# Fitting an antibody to a mixed surface on a PIN domain nuclease

How does an antibody hold a surface where greasy side chains sit among charged ones? Covering the greasy ones pays, but stripping water from a charge costs energy unless a partner takes its place. That was the problem posed by our target, a PIN domain nuclease from Opitutae, at a largely acidic site spanning helices and loops.

The target sequence: MVLVDTSVWIDFLRQGNEKLKKLLEDGEVVTHPLVIGELHIGNISKRKQFIKLLDDLPAIRECSHTEVLYFIEERKLYGKGIGYFDAAILCSAIIFETPLWTLDKRLDSISEALTSRWR

The starting antibody Fv: VH: EVQLVQSGAEVKKPGESLKISCKGSGYNFTHSYIGWVRQMPGKGLEWMGIIYPGNSKTRYSPSFQGQVTISADKSITTAYLQWSSLKASDTAMYYCARQDLSKYEYALDLWGQGTLVTVSS VL: DIVMTQTPLSSPVTLGQPASISCRSSQSLRRIANINFLSWLQQRPGQPPRLLIYEASNRFSGVPDRFSGSGAGTDFTLKISRVEAEDVGVYYCMQSLNGTYTFGGGTKVEIK

Predicted starting complex, target first:
Amino acid sequence: MVLVDTSVWIDFLRQGNEKLKKLLEDGEVVTHPLVIGELHIGNISKRKQFIKLLDDLPAIRECSHTEVLYFIEERKLYGKGIGYFDAAILCSAIIFETPLWTLDKRLDSISEALTSRWR
Amino acid sequence: EVQLVQSGAEVKKPGESLKISCKGSGYNFTHSYIGWVRQMPGKGLEWMGIIYPGNSKTRYSPSFQGQVTISADKSITTAYLQWSSLKASDTAMYYCARQDLSKYEYALDLWGQGTLVTVSS
Amino acid sequence: DIVMTQTPLSSPVTLGQPASISCRSSQSLRRIANINFLSWLQQRPGQPPRLLIYEASNRFSGVPDRFSGSGAGTDFTLKISRVEAEDVGVYYCMQSLNGTYTFGGGTKVEIK
């Protein structure tokens, strides 16, 4: 299972993404409530069809606000140039052992460093 | 309305094969895992394994690896537990249980009614 | 494997009085973000198990507020503040760390 963040979904909507398409066909994609929320805010072509696609996918458990704050402190994620939603999505990915796929270079770098610490 | 309904009780002889079923209804079957739990007569609960019906990937308890096969058919919202050759020690109550990926990712929040399997000569 | 040790084995309780059930794990069930991967189940006589508490302390939907869970790491407690007749049954703790499951041996709660 792969947690696909907003940046990958936007890339898919704009120009397609063969890697994401294959993961969808193989039943390997999981979403996150905050990713779904960010996509709903956007101006989406074929909106009804895309929302139905998202509704058919499983979503990972969202960490509470308190759990996210604890995670930020514990992993020293402050001052690293990621937003609260990025931290919340990353919190879910790490706690529930679901690899995160993002096109945001800063979030990807942080995600990689945290995964390598948990050997 | 949200429920797991299991197939009926089975009486079998040692060496026979068996496949029991667990049908989910009232929820999105591919938003959850389905796990199988054994309860031998007068004993506690034992986790056997789990399947994600969306991709049919399984994970088994070490005690049950190679002993049973867990499968699912998402088109009919059904999971299965199967033995190729039953033993008398397989006599037990078997439960299926749901792990909802969207809310309670590692909790078993919905349970089937159980399937009693009796293996005797 | 993570071993779950449950005490007492049997808890006879006077109707309306509290009950307390202890569960100890051989390893910490605590993950980052202070999440503990511990659930409590109730199995009434002749019925399948049902979920009472998840993540150590969160009451599942429809579970009466007389049930509460506490603890962290390796030591967890289920409390019933005022035992009622329908609370008779066997209670199990369950760990779910690392995507594997182990149950405690069970605690039988009965009215004396």
């Amino acid at each position: 299972m792969v947690l696909v963040d907003t940046s990958v979904w936007i890339d898919f909507l704009r120009q397609g993404n063969e890697k994401l398409k294959k993961l969808l066909e193989d039943g390997e994609v999981v979403t996150h409530p905050l990713v779904i929320g960010e996509l709903h805010i956007g101006n989406i072509s074929k909106r009804k069809q895309f929302i139905k696609l998202l509704d058919d996918l499983p979503a990972i458990r969202e960490c509470s606000h308190t759990e996210v704050l604890y995670f930020i402190e514990e992993r020293k994620l402050y001052g690293k140039g990621i937003g609260y939603f990025d931290a919340a999505i990353l919190c879910s990915a790490i706690i529930f052992e679901t690899p995160l796929w993002t096109l945001d270079k800063r979030l990807d770098s942080i995600s990689e460093a945290l995964t390598s610490r948990w050997r | 309305e949200v429920q797991l309904v299991q197939s009926g009780a089975e009486v079998k002889k040692p060496g026979e094969s068996l496949k029991i079923s667990c049908k989910g209804s009232g929820y999105n079957f591919t938003h959850s895992y389905i796990g199988w739990v054994r309860q031998m007569p007068g004993k506690g609960l034992e986790w056997m394994g789990i399947i994600y019906p969306g991709n049919s990937k399984t994970r088994y308890s070490p005690s049950f690896q190679g002993q049973v096969t867990i499968s699912a058919d998402k088109s009919i919202t059904t999971a299965y537990l199967q033995w190729s050759s039953l033993k008398a020690s397989d006599t037990a109550m078997y439960y299926c249980a749901r792990q909802d990926l969207s809310k309670y990712e590692y909790a078993l929040d919905l349970w089937g009614q159980g399937t009693l399997v009796t293996v005797s000569s | 494997d993570i071993v779950m040790t449950q005490t007492p084995l049997s808890s006879p309780v006077t109707l309306g009085q509290p009950a307390s059930i202890s569960c100890r794990s051989s390893q910490s069930l605590r993950r980052i973000a202070n999440i503990n991967f511990l659930s409590w189940l109730q199995q009434r006589p002749g019925q399948p198990p049902r979920l009472l508490i998840y993540e150590a302390s969160n009451r599942f939907s429809g579970v009466p507020d007389r049930f509460s869970g506490s603890g962290a790491g390796t030591d967890f407690t289920l409390k019933i503040s005022r035992v009622e007749a329908e609370d008779v049954g066997v209670y199990y703790c369950m760990q779910s760390l690392n995507g594997t499951y182990t149950f405690g041996g069970g605690t039988k709660v009965e009215i004396k």

Nothing here was measured at the bench; the structures and all changes in binding were computed. H: and L: mark the antibody's heavy and light chains, target residues carry no prefix, and numbering runs sequentially along each chain. Each variant was compared with the working design, the best one up to that point.

## H:N28->K

With H:N28->K, in CDR-H1, predicted binding was stronger. The asparagine had only grazed D55 and D56, whereas the lysine hydrogen-bonded to the D55 backbone and formed a salt bridge with D56. A longer, positive side chain probably suited this acidic pair. Elsewhere, L:I32 picked up contact with I94. The mutation was carried forward.

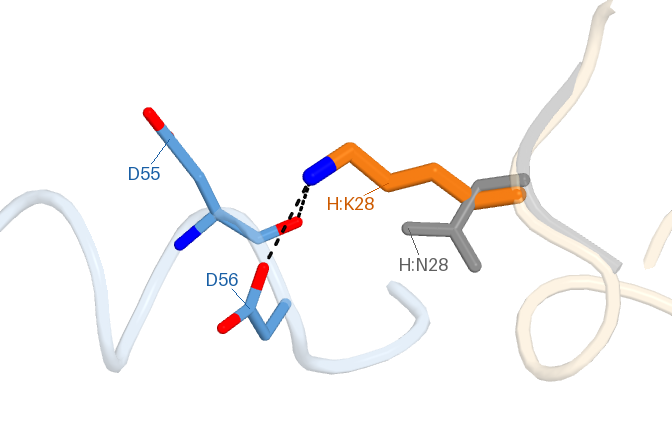
H:N28->K beside D55 and D56, with the old side chain gray, the new one orange and target residues blue. Throughout, dashed lines are the polar contacts of just the one model drawn; a bond that most other predictions lack is treated as absent in the text.

## L:N58->K

In CDR-L2, L:N58->K left predicted affinity about the same and was not kept. The asparagine had no lasting contact. The lysine paired with E67 but also approached the positive R61, so attraction and repulsion may have cancelled. L:R31 also lost its hydrogen bond to the I95 backbone.

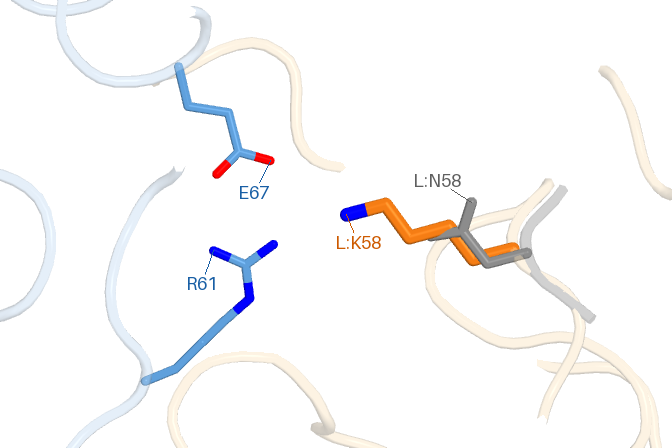
L:N58->K with target residues R61 and E67.

## H:S102->N

The CDR-H3 mutation H:S102->N was computed to be unfavorable, so serine stayed. The serine side chain had brushed A59, I60 and R61; asparagine brushed A59, R61 and E62. Such faint contacts did not explain the difference.

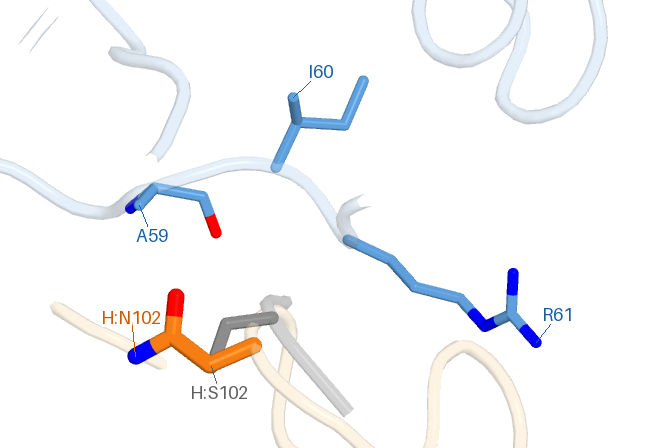
H:S102->N alongside the target's A59, I60 and R61.

## L:E55->Y

Predicted affinity was lower for L:E55->Y, in CDR-L2. The glutamate had formed a salt bridge with R61 while sitting near the negative E67. Tyrosine merely skimmed F96. Apparently the bridge was worth more than relief from that repulsion, and glutamate remained.

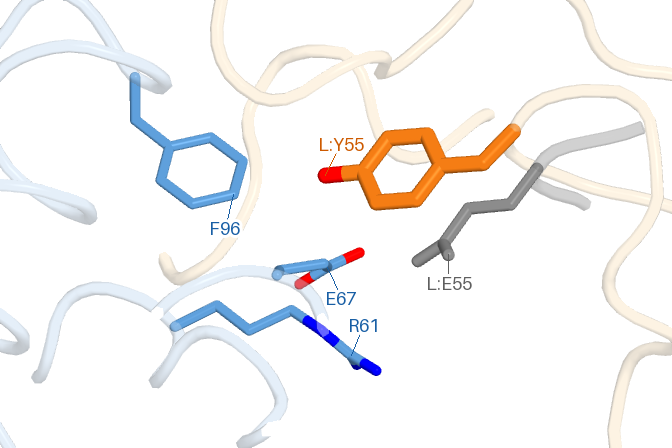
L:E55->Y with R61, E67 and F96 of the target.

## H:Y52->F

Removing a hydroxyl in CDR-H2, through H:Y52->F, made predicted binding weaker. The ring still lay against M1 and now met P58 too. But H:K28 lost its salt bridge, and H:H31 traded hydrogen bonds to the D55 and L57 backbones for contacts with D56. That disturbance next door may have been the cost. Tyrosine was retained.

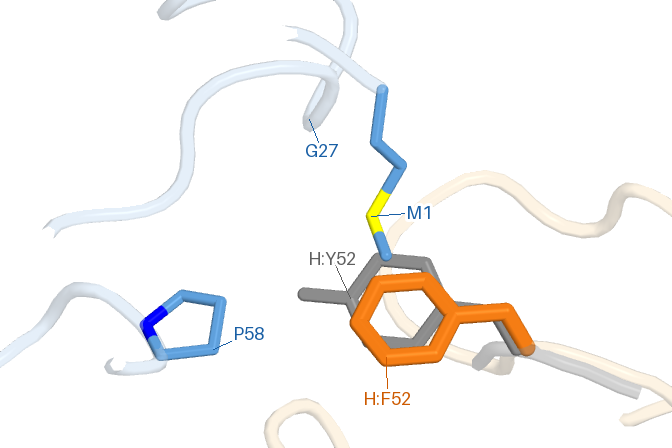
H:Y52->F near target residues M1, G27 and P58.

## H:T30->K

H:T30->K, in CDR-H1, made little difference to predicted binding and was set aside. Both side chains only grazed D56 and P58. The added charge found no partner, and its neighbor H:K28 lost the salt bridge to D56.

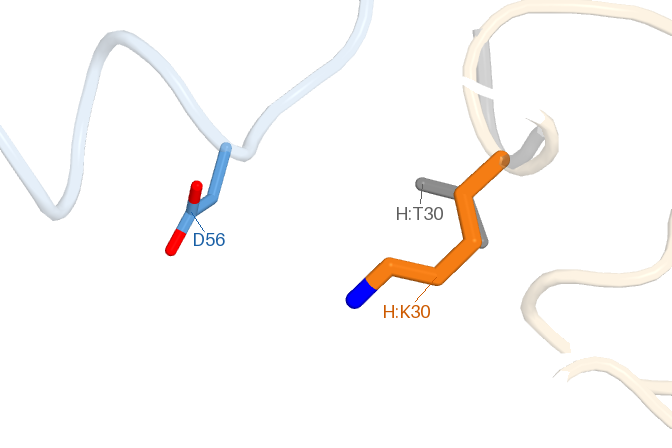
H:T30->K beside the target's D56.

## H:L101->Q

For H:L101->Q, in CDR-H3, predicted binding was far weaker. The leucine had rested on P58 while its backbone hydrogen-bonded to that of R61. The variant could not be placed reliably, so its contacts were unknown, but a polar amide was plausibly a poor partner for the proline ring. Leucine stayed.

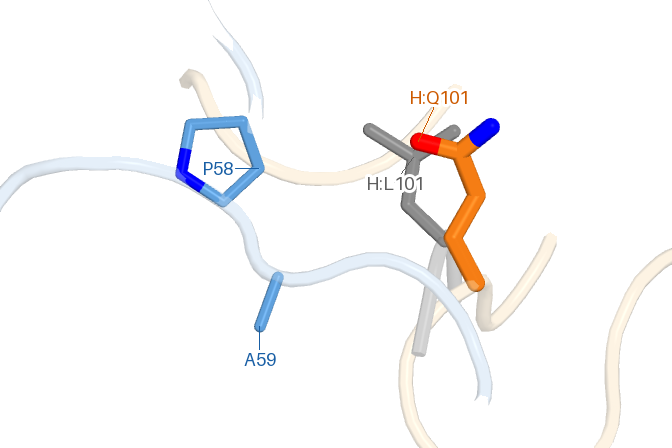
H:L101->Q laid onto the earlier design's pose, with target residues P58 and A59.

## H:E105->G

H:E105->G, also in CDR-H3, was computed to be highly favorable and entered the working design. The glutamate had pressed against R61 and F96, which glycine hardly reached. H:H31, L:I32 and L:N34 each lost some packing too.

So added contact was not the explanation. Perhaps holding a carboxylate against a phenyl ring, without a salt bridge, had been costly, or perhaps glycine let the loop relax.

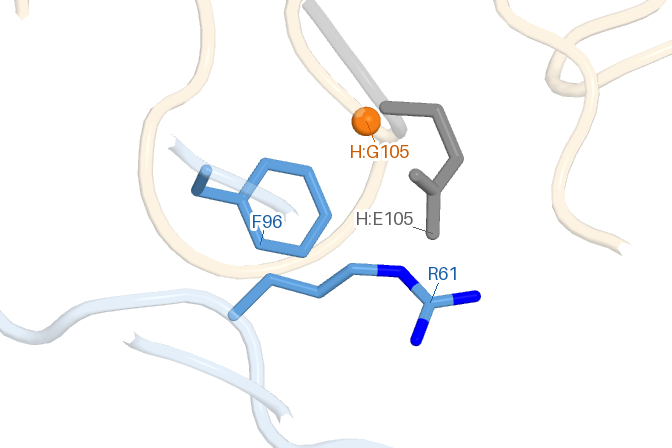
H:E105->G next to the target's R61 and F96.

## L:A33->N

In CDR-L1, L:A33->N gave lower predicted affinity and was dropped. Alanine had packed against E67, with its backbone hydrogen-bonded to E74. Asparagine touched E67 and Y70 and bonded to the E67 backbone instead. L:I32 shifted from I94 toward Y70, and H:K28 and H:T30 lost contacts, suggesting that the larger residue unsettled the fit.

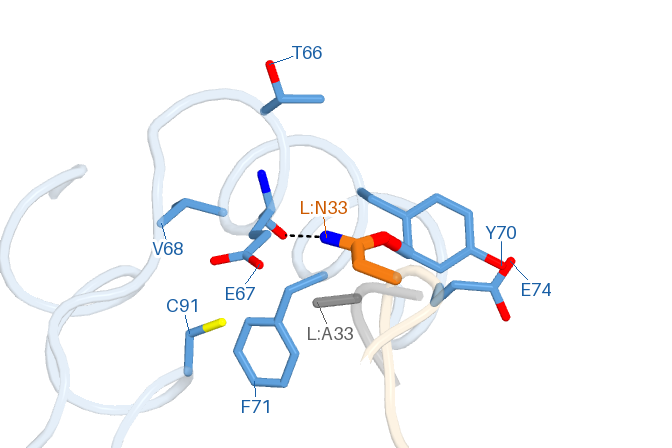
L:A33->N among target residues including E67, Y70, F71 and E74.

## H:T30->F

Predicted affinity was essentially unchanged by H:T30->F, and threonine stayed. In the working design, H:T30 now hydrogen-bonded to the D56 backbone. Phenylalanine gave that up and only skirted D56 and P58, while H:K28 lost its packing on D55. As with lysine, the position seemed to matter little.

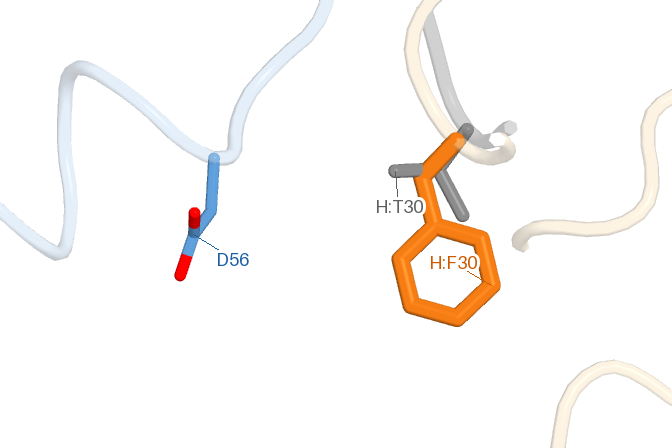
H:T30->F with target residue D56.

## H:K57->Y

The CDR-H2 variant H:K57->Y had much lower predicted affinity and was discarded. Lysine had formed a salt bridge with E28, which a neutral tyrosine could not reproduce. Losing that pair was a likely cause, although no trustworthy arrangement of the complex emerged to confirm it.

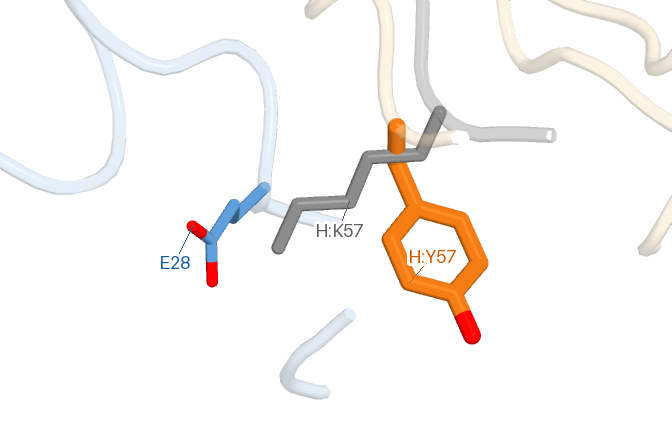
H:K57->Y and the target's E28.

## L:I35->K

L:I35->K, in CDR-L1, was computed to be strongly unfavorable. Isoleucine had nestled against E67 and I95; where the variant sat remained uncertain. One might expect E67 to welcome a lysine, but the position probably needed nonpolar packing more than a charge. The working design kept isoleucine.

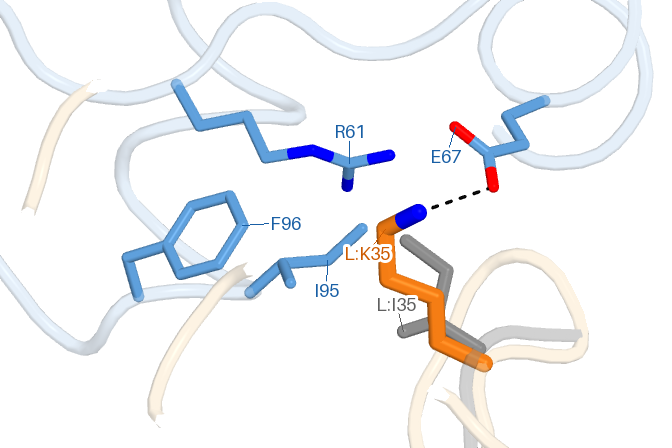
L:I35->K amid target residues R61, E67, I95 and F96.

## L:I32->S

Predicted affinity was higher with L:I32->S, in the same loop, and the mutation was adopted. Isoleucine had leaned on F71, R75, I94 and I95. Serine kept the F71 contact and hydrogen-bonded to E74 and R75, while H:H31 regained its packing on L57. A small hydroxyl seemed to suit these charged helix residues better than hydrocarbon did.

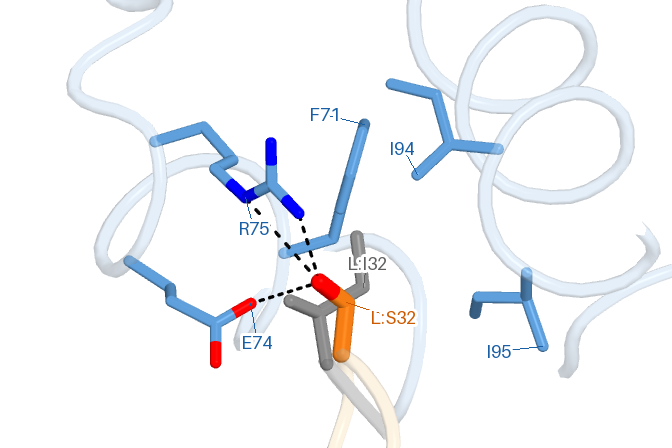
L:I32->S with the target's F71, E74, R75, I94 and I95.

## L:E55->L

With L:E55->L, predicted binding was weaker, so glutamate stayed again. Leucine lay against R61 but could not form the salt bridge. CDR-H3 rearranged too: H:S102 gained contacts with R61 and F96, but the backbone hydrogen bonds from H:L101 to R61 and from H:S102 to A59 disappeared. Together with the tyrosine variant, this pointed to the value of the charge pair.

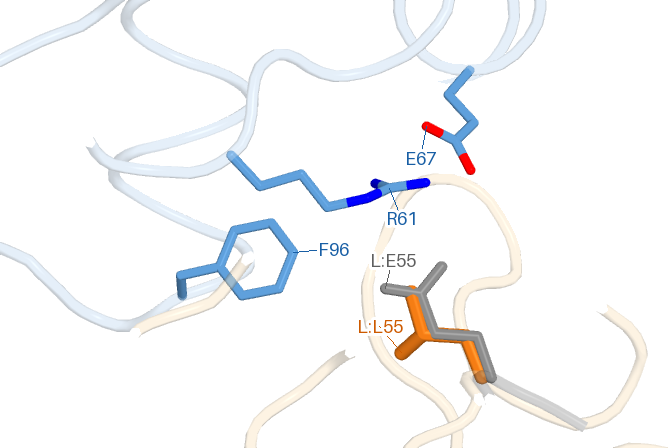
L:E55->L near target residues R61, E67 and F96.

## The resulting design and what the target asked for

The best design combined H:N28->K, H:E105->G and L:I32->S. Its predicted binding was far stronger than that of the start, and its interface was modelled with confidence.

Its sequence: VH: EVQLVQSGAEVKKPGESLKISCKGSGYKFTHSYIGWVRQMPGKGLEWMGIIYPGNSKTRYSPSFQGQVTISADKSITTAYLQWSSLKASDTAMYYCARQDLSKYGYALDLWGQGTLVTVSS VL: DIVMTQTPLSSPVTLGQPASISCRSSQSLRRSANINFLSWLQQRPGQPPRLLIYEASNRFSGVPDRFSGSGAGTDFTLKISRVEAEDVGVYYCMQSLNGTYTFGGGTKVEIK

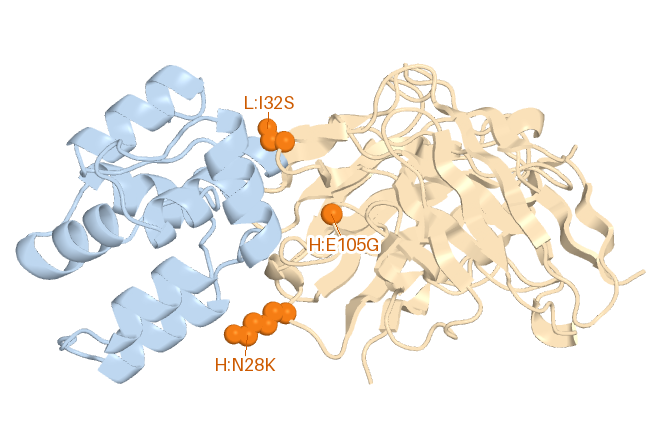
The whole final complex, with the target pale blue, the antibody pale orange and side chains that differ from the start as orange spheres.

What, then, did this surface want? The predictions favored charges with specific partners: lysines at H:28 and H:57 for D56 and E28, and glutamate at L:55 for R61. They favored nonpolar side chains at H:101 against P58 and at L:35 against I95, and tyrosine over phenylalanine at H:52. In the modelled interface, H:H31 also held the D55 and L57 backbones, H:Y106 and L:F37 covered F96, and L:R31 paired with E97, though none of these was varied.

Elsewhere the predictions preferred small residues: glycine at H:105, alanine at L:33, and serine at H:102 and L:32. Extra lysines at H:30 and L:58 brought no computed benefit. Above all, the predictions argued against breaking the salt bridges to E28 and R61, enlarging the small residues, or putting polar groups where leucine and isoleucine met the target's nonpolar patches.